Minibinder design against the anti-sigma factor ChrR

Target, Conexibacter ChrR (cupin superfamily, possibly a single domain): MAKPVVRAHQRDIDELPWRQIAGGSGSFERVIALDEANGSATRFLKLEPGASLPAERLDRWEETYVLEGAFERDGVAYRAGSYICQRPGEARAATASADGALVFQLRDFNDVLDKESVAWTAEALEALPWERIPYRDDDFEQKVLSQGPSGSLTALGRIEAGARTTEPDLHDFDEEVLIFDGACSSHRGVYRAGTYTCMPAGAEDGPFVFDERLTCLEIKNYS

Starting binder, 64 residues: MEEILELLEQIKELTKRFEQAVKNFIENLEKEPTKAIKSIQLHTHYFIYYTKKKLRRIIRLLKQ

This is the structural model for those sequences.
């Protein structure tokens, strides 16, 4: 019971249909990963100018990263580079987007996840520190957006060109990555900006060579 | 065998780094509790992850 292994390049994502979201106006989704057993999903969300989504009491975790444009909730503007993490039971305010937005979003049923509920405007998130990842020998950096006592973690990643890993990645958490800029490669090919990957716990990936300086969003959730 | 011994030495070094992280946690807990807790949670996560990675390597080498 997990989201599938996904390795979707920008061109694969571009072929997915936009489907109207029930209850919204001018709002569409493109589902990129789905746990068919429980309905946990990762999606892109497109808000056309003037779009809205109604308020909702959440029955699942919702992690939201704004890729383009902006939306408002409770009088707060969240432009590109904003991040929100909300837990089940929270009231999510109505969403409005005057000029449109593109959003990357997880909506997960996960009764053991323990990340902090946070709302980072783009300005606040930009002010968070880039730090080296502890216990590595290289200059991999992260900007932690939300974390929990179990070790679950959402972060921005930043890796310099020429970096490489030497062992395949294998971990006990589910990992989802969206590449914002740059490129890396493995024996499976080249992953560039716009690539999404989903590696549930126990899946192996890599090792990687980072051909270009790469930035990404990483979501590491125990389930 | 030489590779296994090197990996064990690397684990000892990770352990020293984690001991320092615990000391920093204790020293900072009263003054900056939220920051101290977040830091030790992050260090614990990565200490466990990288230690397991080296142990898996050792196990693979022992099976050869």
């Amino acid at each position: 019971m997990a989201k599938p292994v996904v390795r979707a390049h920008q061109r694969d994502i571009d072929e997915l249909p936009w489907r109207q979201i029930a209850g919204g106006s001018g709002s569409f989704e493109r589902v990129i990963a789905l746990d068919e057993a429980n309905g946990s999903a990762t999606r892109f969300l497109k808000l056309e100018p003037g779009a809205s989504l109604p308020a909702e009491r959440l029955d699942r975790w919702e992690e939201t990263y704004v890729l383009e444009g902006a939306f408002e909730r409770d009088g707060v503007a969240y432009r590109a580079g904003s991040y929100i993490c909300q837990r089940p039971g929270e009231a999510r305010a109505a969403t409005a987007s005057a000029d449109g937005a593109l959003v990357f979003q997880l909506r997960d049923f996960n009764d053991v996840l323990d990340k902090e509920s946070v709302a980072w405007t783009a300005e606040a998130l930009e002010a968070l520190p880039w730090e080296r990842i502890p216990y590595r020998d290289d200059d991999f950096e992260q900007k932690v957006l939300s974390q929990g006592p179990s070790g679950s973690l959402t972060a921005l990643g930043r890796i310099e060109a020429g970096a490489r890993t030497t062992e395949p990645d294998l971990h006990d958490f589910d990992e989802e990555v969206l590449i914002f800029d740059g490129a890396c490669s493995s024996h499976r090919g080249v992953y560039r900006a716009g690539t999404y990957t989903c590696m549930p716990a126990g899946a192996e990936d890599g090792p990687f060579v980072f051909d270009e300086r790469l930035t990404c969003l990483e979501i590491k959730n125990y389930s | 065998m030489e590779e296994i011994l090197e990996l064990l030495e690397q684990i000892k070094e990770l352990t020293k780094r984690f001991e320092q992280a615990v000391k920093n946690f204790i020293e900072n807990l009263e003054k900056e509790p939220t920051k101290a807790i977040k830091s030790i949670q992050l260090h614990t996560h990565y200490f466990i992850y990288y230690t397991k990675k080296k142990l898996r390597r050792i196990i693979r080498l022992l099976k050869q």

The site combines target strands bearing Q142, V144, Q147, G151 and L153 with loops that supply E116, R132 to D137, P149, F173 and an acidic stretch around E167. Binder helix 2 makes most of the starting contacts, while helix 1 meets Y135. Residues numbered above 100 are the target's, and the rest are the binder's.

All structures and outcomes here are computed, with no lab measurement behind them. Each design is made from, and compared with, the best so far, called the incumbent.

Design 1. Applying Y46H, Y49R and K52R to helix 2 yields a looser predicted binder. H46 keeps the hydrogen bond to Q142 but no longer reaches L153. R49 gives up H171 and sits near the positive R136 and K220, while R52 preserves the salt bridge to D172. Charge repulsion and reduced packing are both plausible causes.

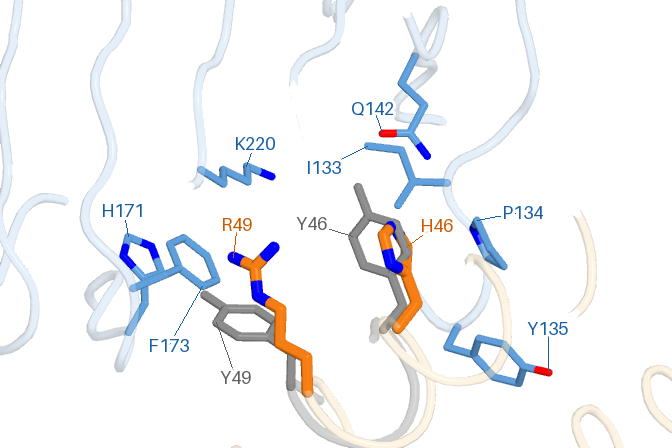
Y46H and Y49R near Y135, Q142, F173 and K220, with old side chains gray, new ones orange and target residues blue. Only one of the repeated predictions is pictured each time, with dashes for its possible hydrogen bonds; the text follows the consensus of the predictions, so the two can differ.

Design 2. The modeled complex suggests that Q41N, in helix 2, leaves binding about the same. Glutamine rests against P149, whereas the shorter asparagine only grazes P149 and Q147, so this contact probably contributes little. The incumbent stays.

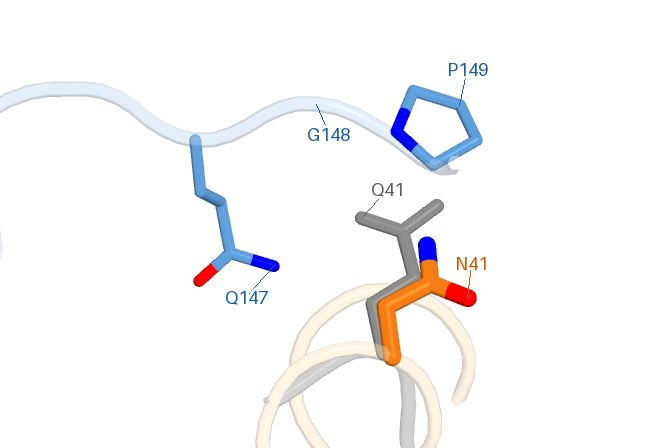
Q41N beside Q147, G148 and P149.

Design 3. With F47W, K52A and K53P in helix 2, the predicted hold on the target loosens sharply. W47 still meets Y135, but the salt bridges from K52 to D172 and from K53 to D169 disappear. Proline also lacks the backbone NH that a helix needs, which may add to the cost.

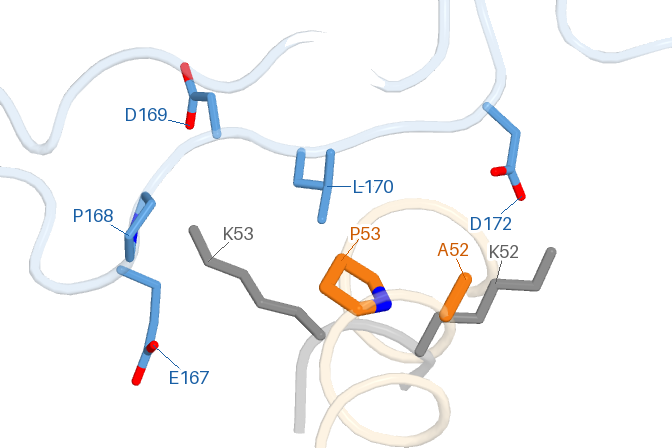
K52A and K53P beside E167, D169, L170 and D172.

Design 4. Combining F18L in helix 1 with F47Q and K53Q in helix 2 gives a weaker predicted binder. L18 only brushes Y135, and Q47 keeps that contact with a polar side chain in place of a ring. Q53 stays against E167 but loses the D169 salt bridge. Either the poorer cover for Y135 or the missing charge could be responsible.

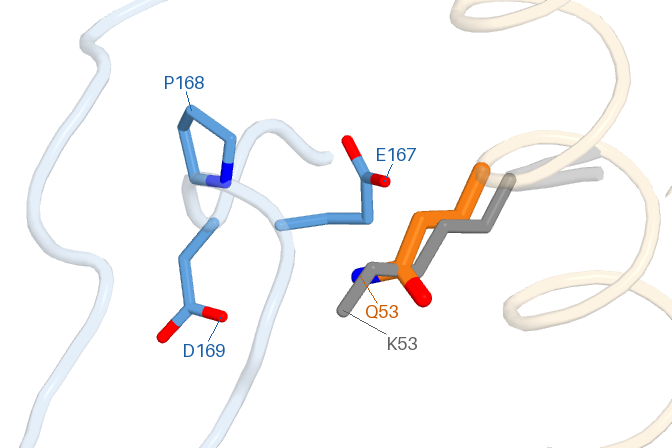
K53Q beside E167, P168 and D169.

Design 5. Modeling suggests that R17E, in helix 1, tightens binding. Arginine simply lies against Y135. Glutamate keeps that contact, hydrogen-bonds to the Y135 backbone and forms a salt bridge with R132. An acid appears to suit this arginine-bearing loop, even though H45 and K52 lose contacts elsewhere. This design becomes the incumbent.

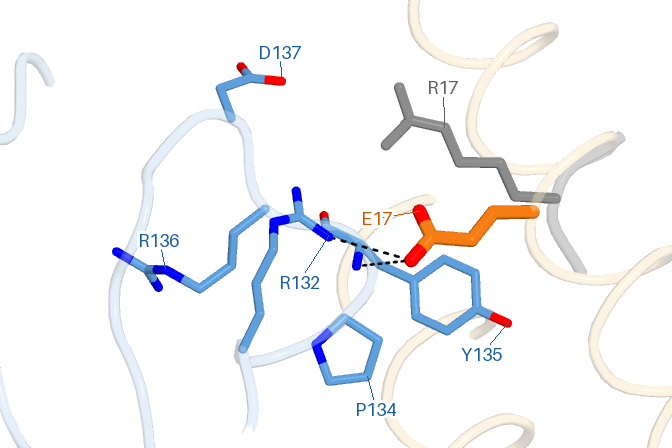
R17E beside R132, Y135 and R136.

Design 6. With F18V, K38T and H43L, the predicted hold weakens greatly. In the incumbent, F18 and H43 flank Y135 from the two helices, with H43 hydrogen-bonding to it, and K38 in helix 2 pairs with E116. The variant cannot be placed reliably on the target, so its contacts offer no way to apportion the loss.

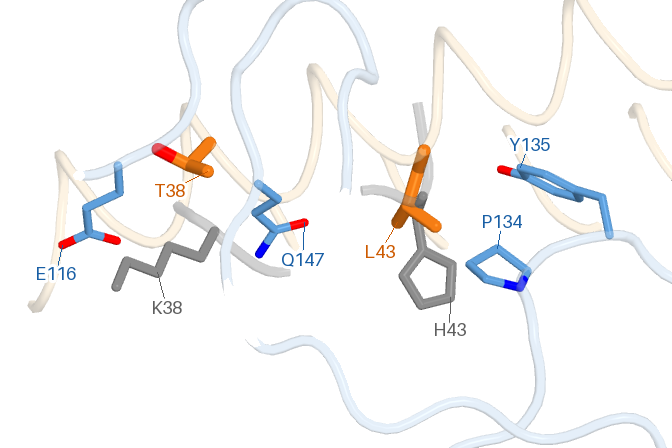
H43L and K38T with E116, P134, Y135 and Q147.

Design 7. E32N, in the binder's loop, yields a predicted binder roughly equivalent to the incumbent. Neither side chain makes lasting contact with the target, and a new backbone hydrogen bond between F18 and Y135 brings no evident benefit. The mutation is not kept.

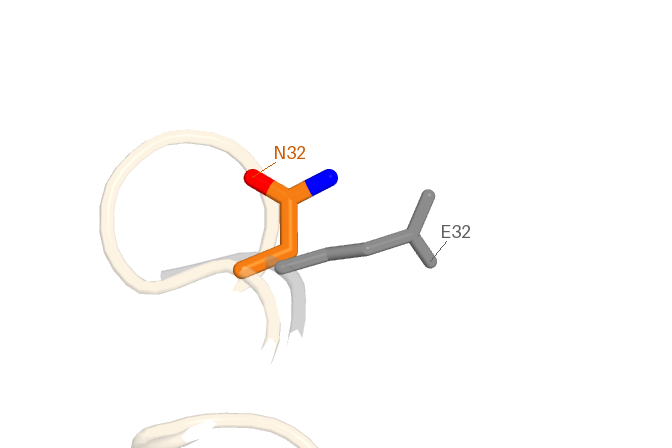
E32N, with no target residue near enough to draw.

Design 8. The modeled complex suggests that E30G, Y49L and R57K together strengthen binding. Position 30, in helix 1, is off the interface with either residue. In helix 2, L49 lets go of H171 but keeps F173, a natural partner for a hydrophobic side chain, and K57 retains the E167 salt bridge. Elsewhere, H45 regains F173, K52 regains D172, and R60 pairs with E167. These gains may explain the result, though no single mutation can be credited. All three enter the new incumbent.

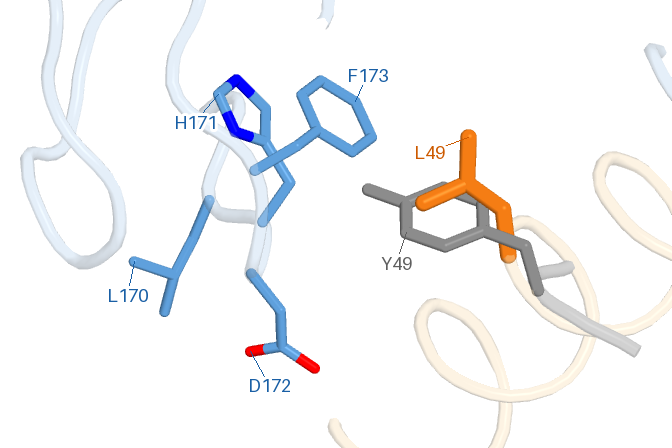
Y49L beside H171, D172 and F173.

Design 9. With F18L, K38E and H45R, the computed hold is much looser. L18 still touches Y135, but E38 loses both E116 and Q147, as might be expected of an acid replacing a lysine opposite a glutamate. In helix 2, H45 nestles among G151, F173 and Y222, whereas R45 turns to S150 instead. L42 also loses V144.

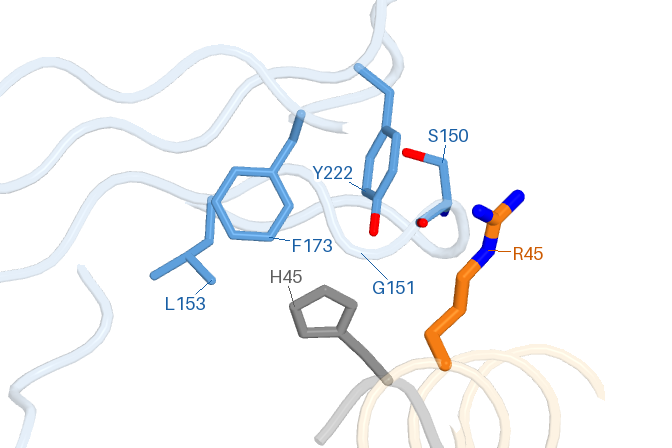
H45R among S150, G151, F173 and Y222.

Design 10. L42F, in helix 2, yields a far weaker predicted binder. Leucine sits against V144 on a target strand, while phenylalanine lies against P134 instead. K38 loses Q147 and H45 loses F173, which suggests that the ring is too bulky for this spot and unsettles its neighbors.

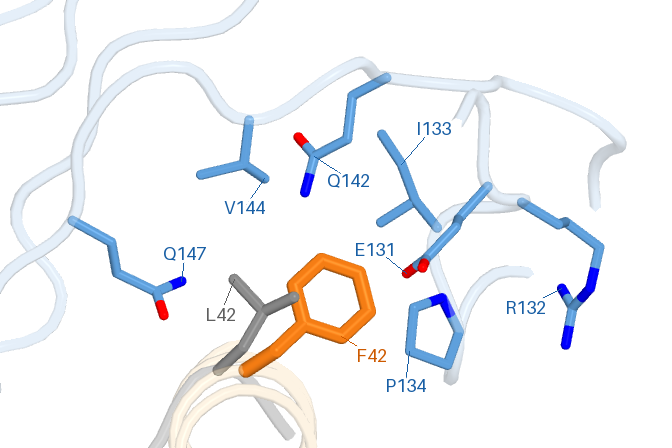
L42F near P134, Q142, V144 and Q147.

Design 11. Modeling suggests that Q10N, K38Q and Y50F loosen binding markedly. Position 10, in helix 1, gives up only a glancing contact with D137. The neutral Q38 loses the E116 salt bridge and the backbone hydrogen bond to Q147. F50, in helix 2, still lies along Y135 and R136 but has no hydroxyl to bond to R136. K54 also loses its salt bridge to D137, so lost polar contacts are the likely cause.

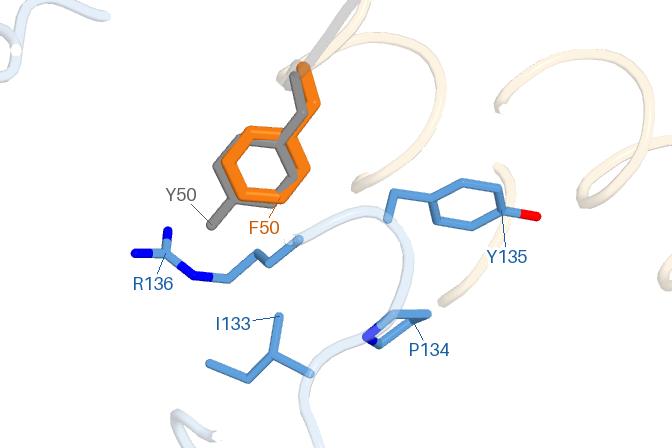
Y50F beside P134, Y135 and R136.

Design 12. With K38L, R56H and R60M in helix 2, the predicted hold loosens. L38 touches Q147 but cannot pair with E116. H56 and M60 leave the interface, ending a hydrogen bond to the L170 backbone and a salt bridge to E167. Each mutation removes positive charge facing an acidic part of the target, which probably explains the decline.

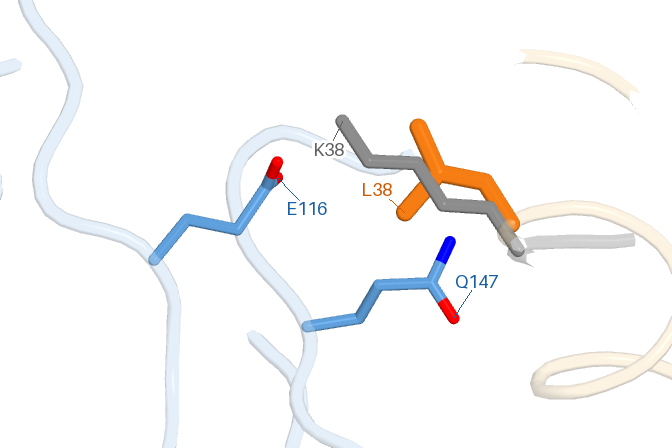
K38L beside E116 and Q147.

Design 13. Adding Q41R and F47H to helix 2 gives a looser predicted binder. R41 still rests on P149 and H47 on Y135, so the direct contacts explain little. K38 loses Q147, and the more polar histidine may cover Y135 less well than phenylalanine does.

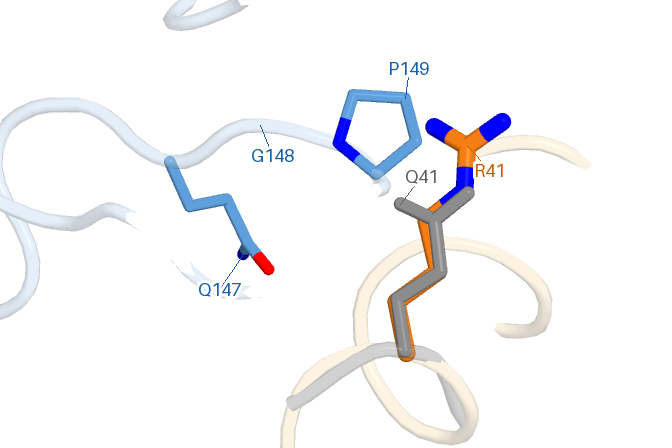
Q41R beside Q147, G148 and P149.

Design 14. The modeled complex suggests that L14W and T15V, in helix 1, tighten binding. Leucine contacts only Y135, whereas the broad tryptophan ring also reaches R136. Position 15 makes no lasting target contact with either residue. W14 is therefore the likelier contributor, although it is not tested alone. E17, H45 and K52 shed some contacts, yet the pair is carried forward into the new incumbent.

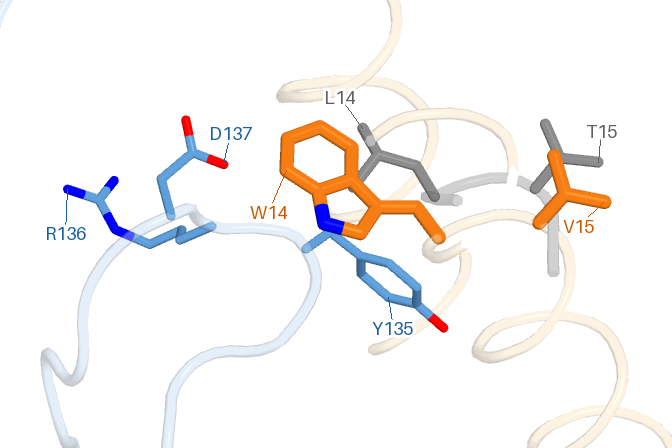
L14W and T15V near Y135, R136 and D137.

Design 15. With W14A, H43D and T51V, the predicted hold slackens. A14 loses R136 and hardly reaches Y135. D43 keeps a hydrogen bond to Y135 but loses P134, and position 51, in helix 2, stays off the interface. Y46 also loses Y135, and Y50 shifts its hydrogen bond from R136 to D137. Thinner packing around this target loop is the probable cause.

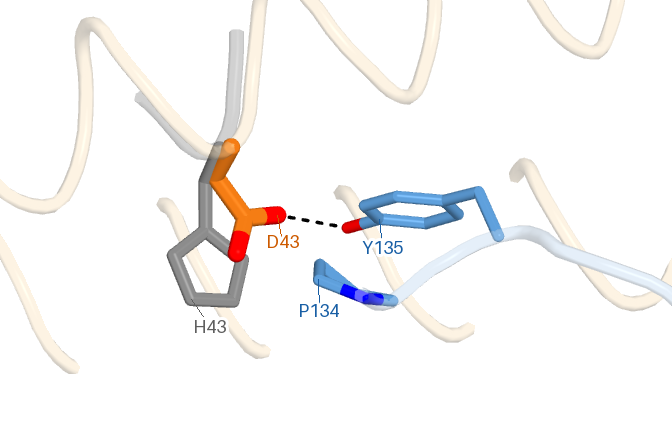
H43D beside P134 and Y135.

The best overall is design 14, which carries L14W, T15V, R17E, E30G, Y49L and R57K. Its interface is modeled with confidence, and it is predicted to bind far better than the starting binder.

Final binder: MEEILELLEQIKEWVKEFEQAVKNFIENLGKEPTKAIKSIQLHTHYFILYTKKKLRKIIRLLKQ

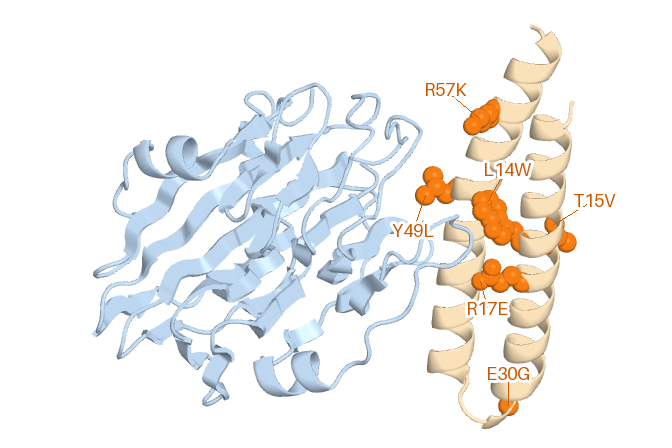
The final complex, with the target pale blue, the binder pale orange and side chains that differ from the start as orange spheres.

The predictions favor a binder that surrounds target Y135 with rings, here W14, F18, H43, Y46, F47 and Y50. Of these, H43, Y46 and Y50 also use their polar groups to bond to Y135, Q142 and R136. Along the rest of the site, they favor leucine at 42 against V144, histidine at 45 against G151 and Y222, and a hydrophobic residue at 49 against F173. Charge is best matched locally, with an acid at 17 for R132, lysine at 38 for E116, and basic residues late in helix 2 for D137 and the acidic loop around E167. Positions 32 and 41 tolerate asparagine.

The predictions argue against phenylalanine at 42, replacing K38, smaller side chains around Y135, arginine at 49 and proline within helix 2. Only the first of these is tested alone, and the others are inferred from designs with several mutations.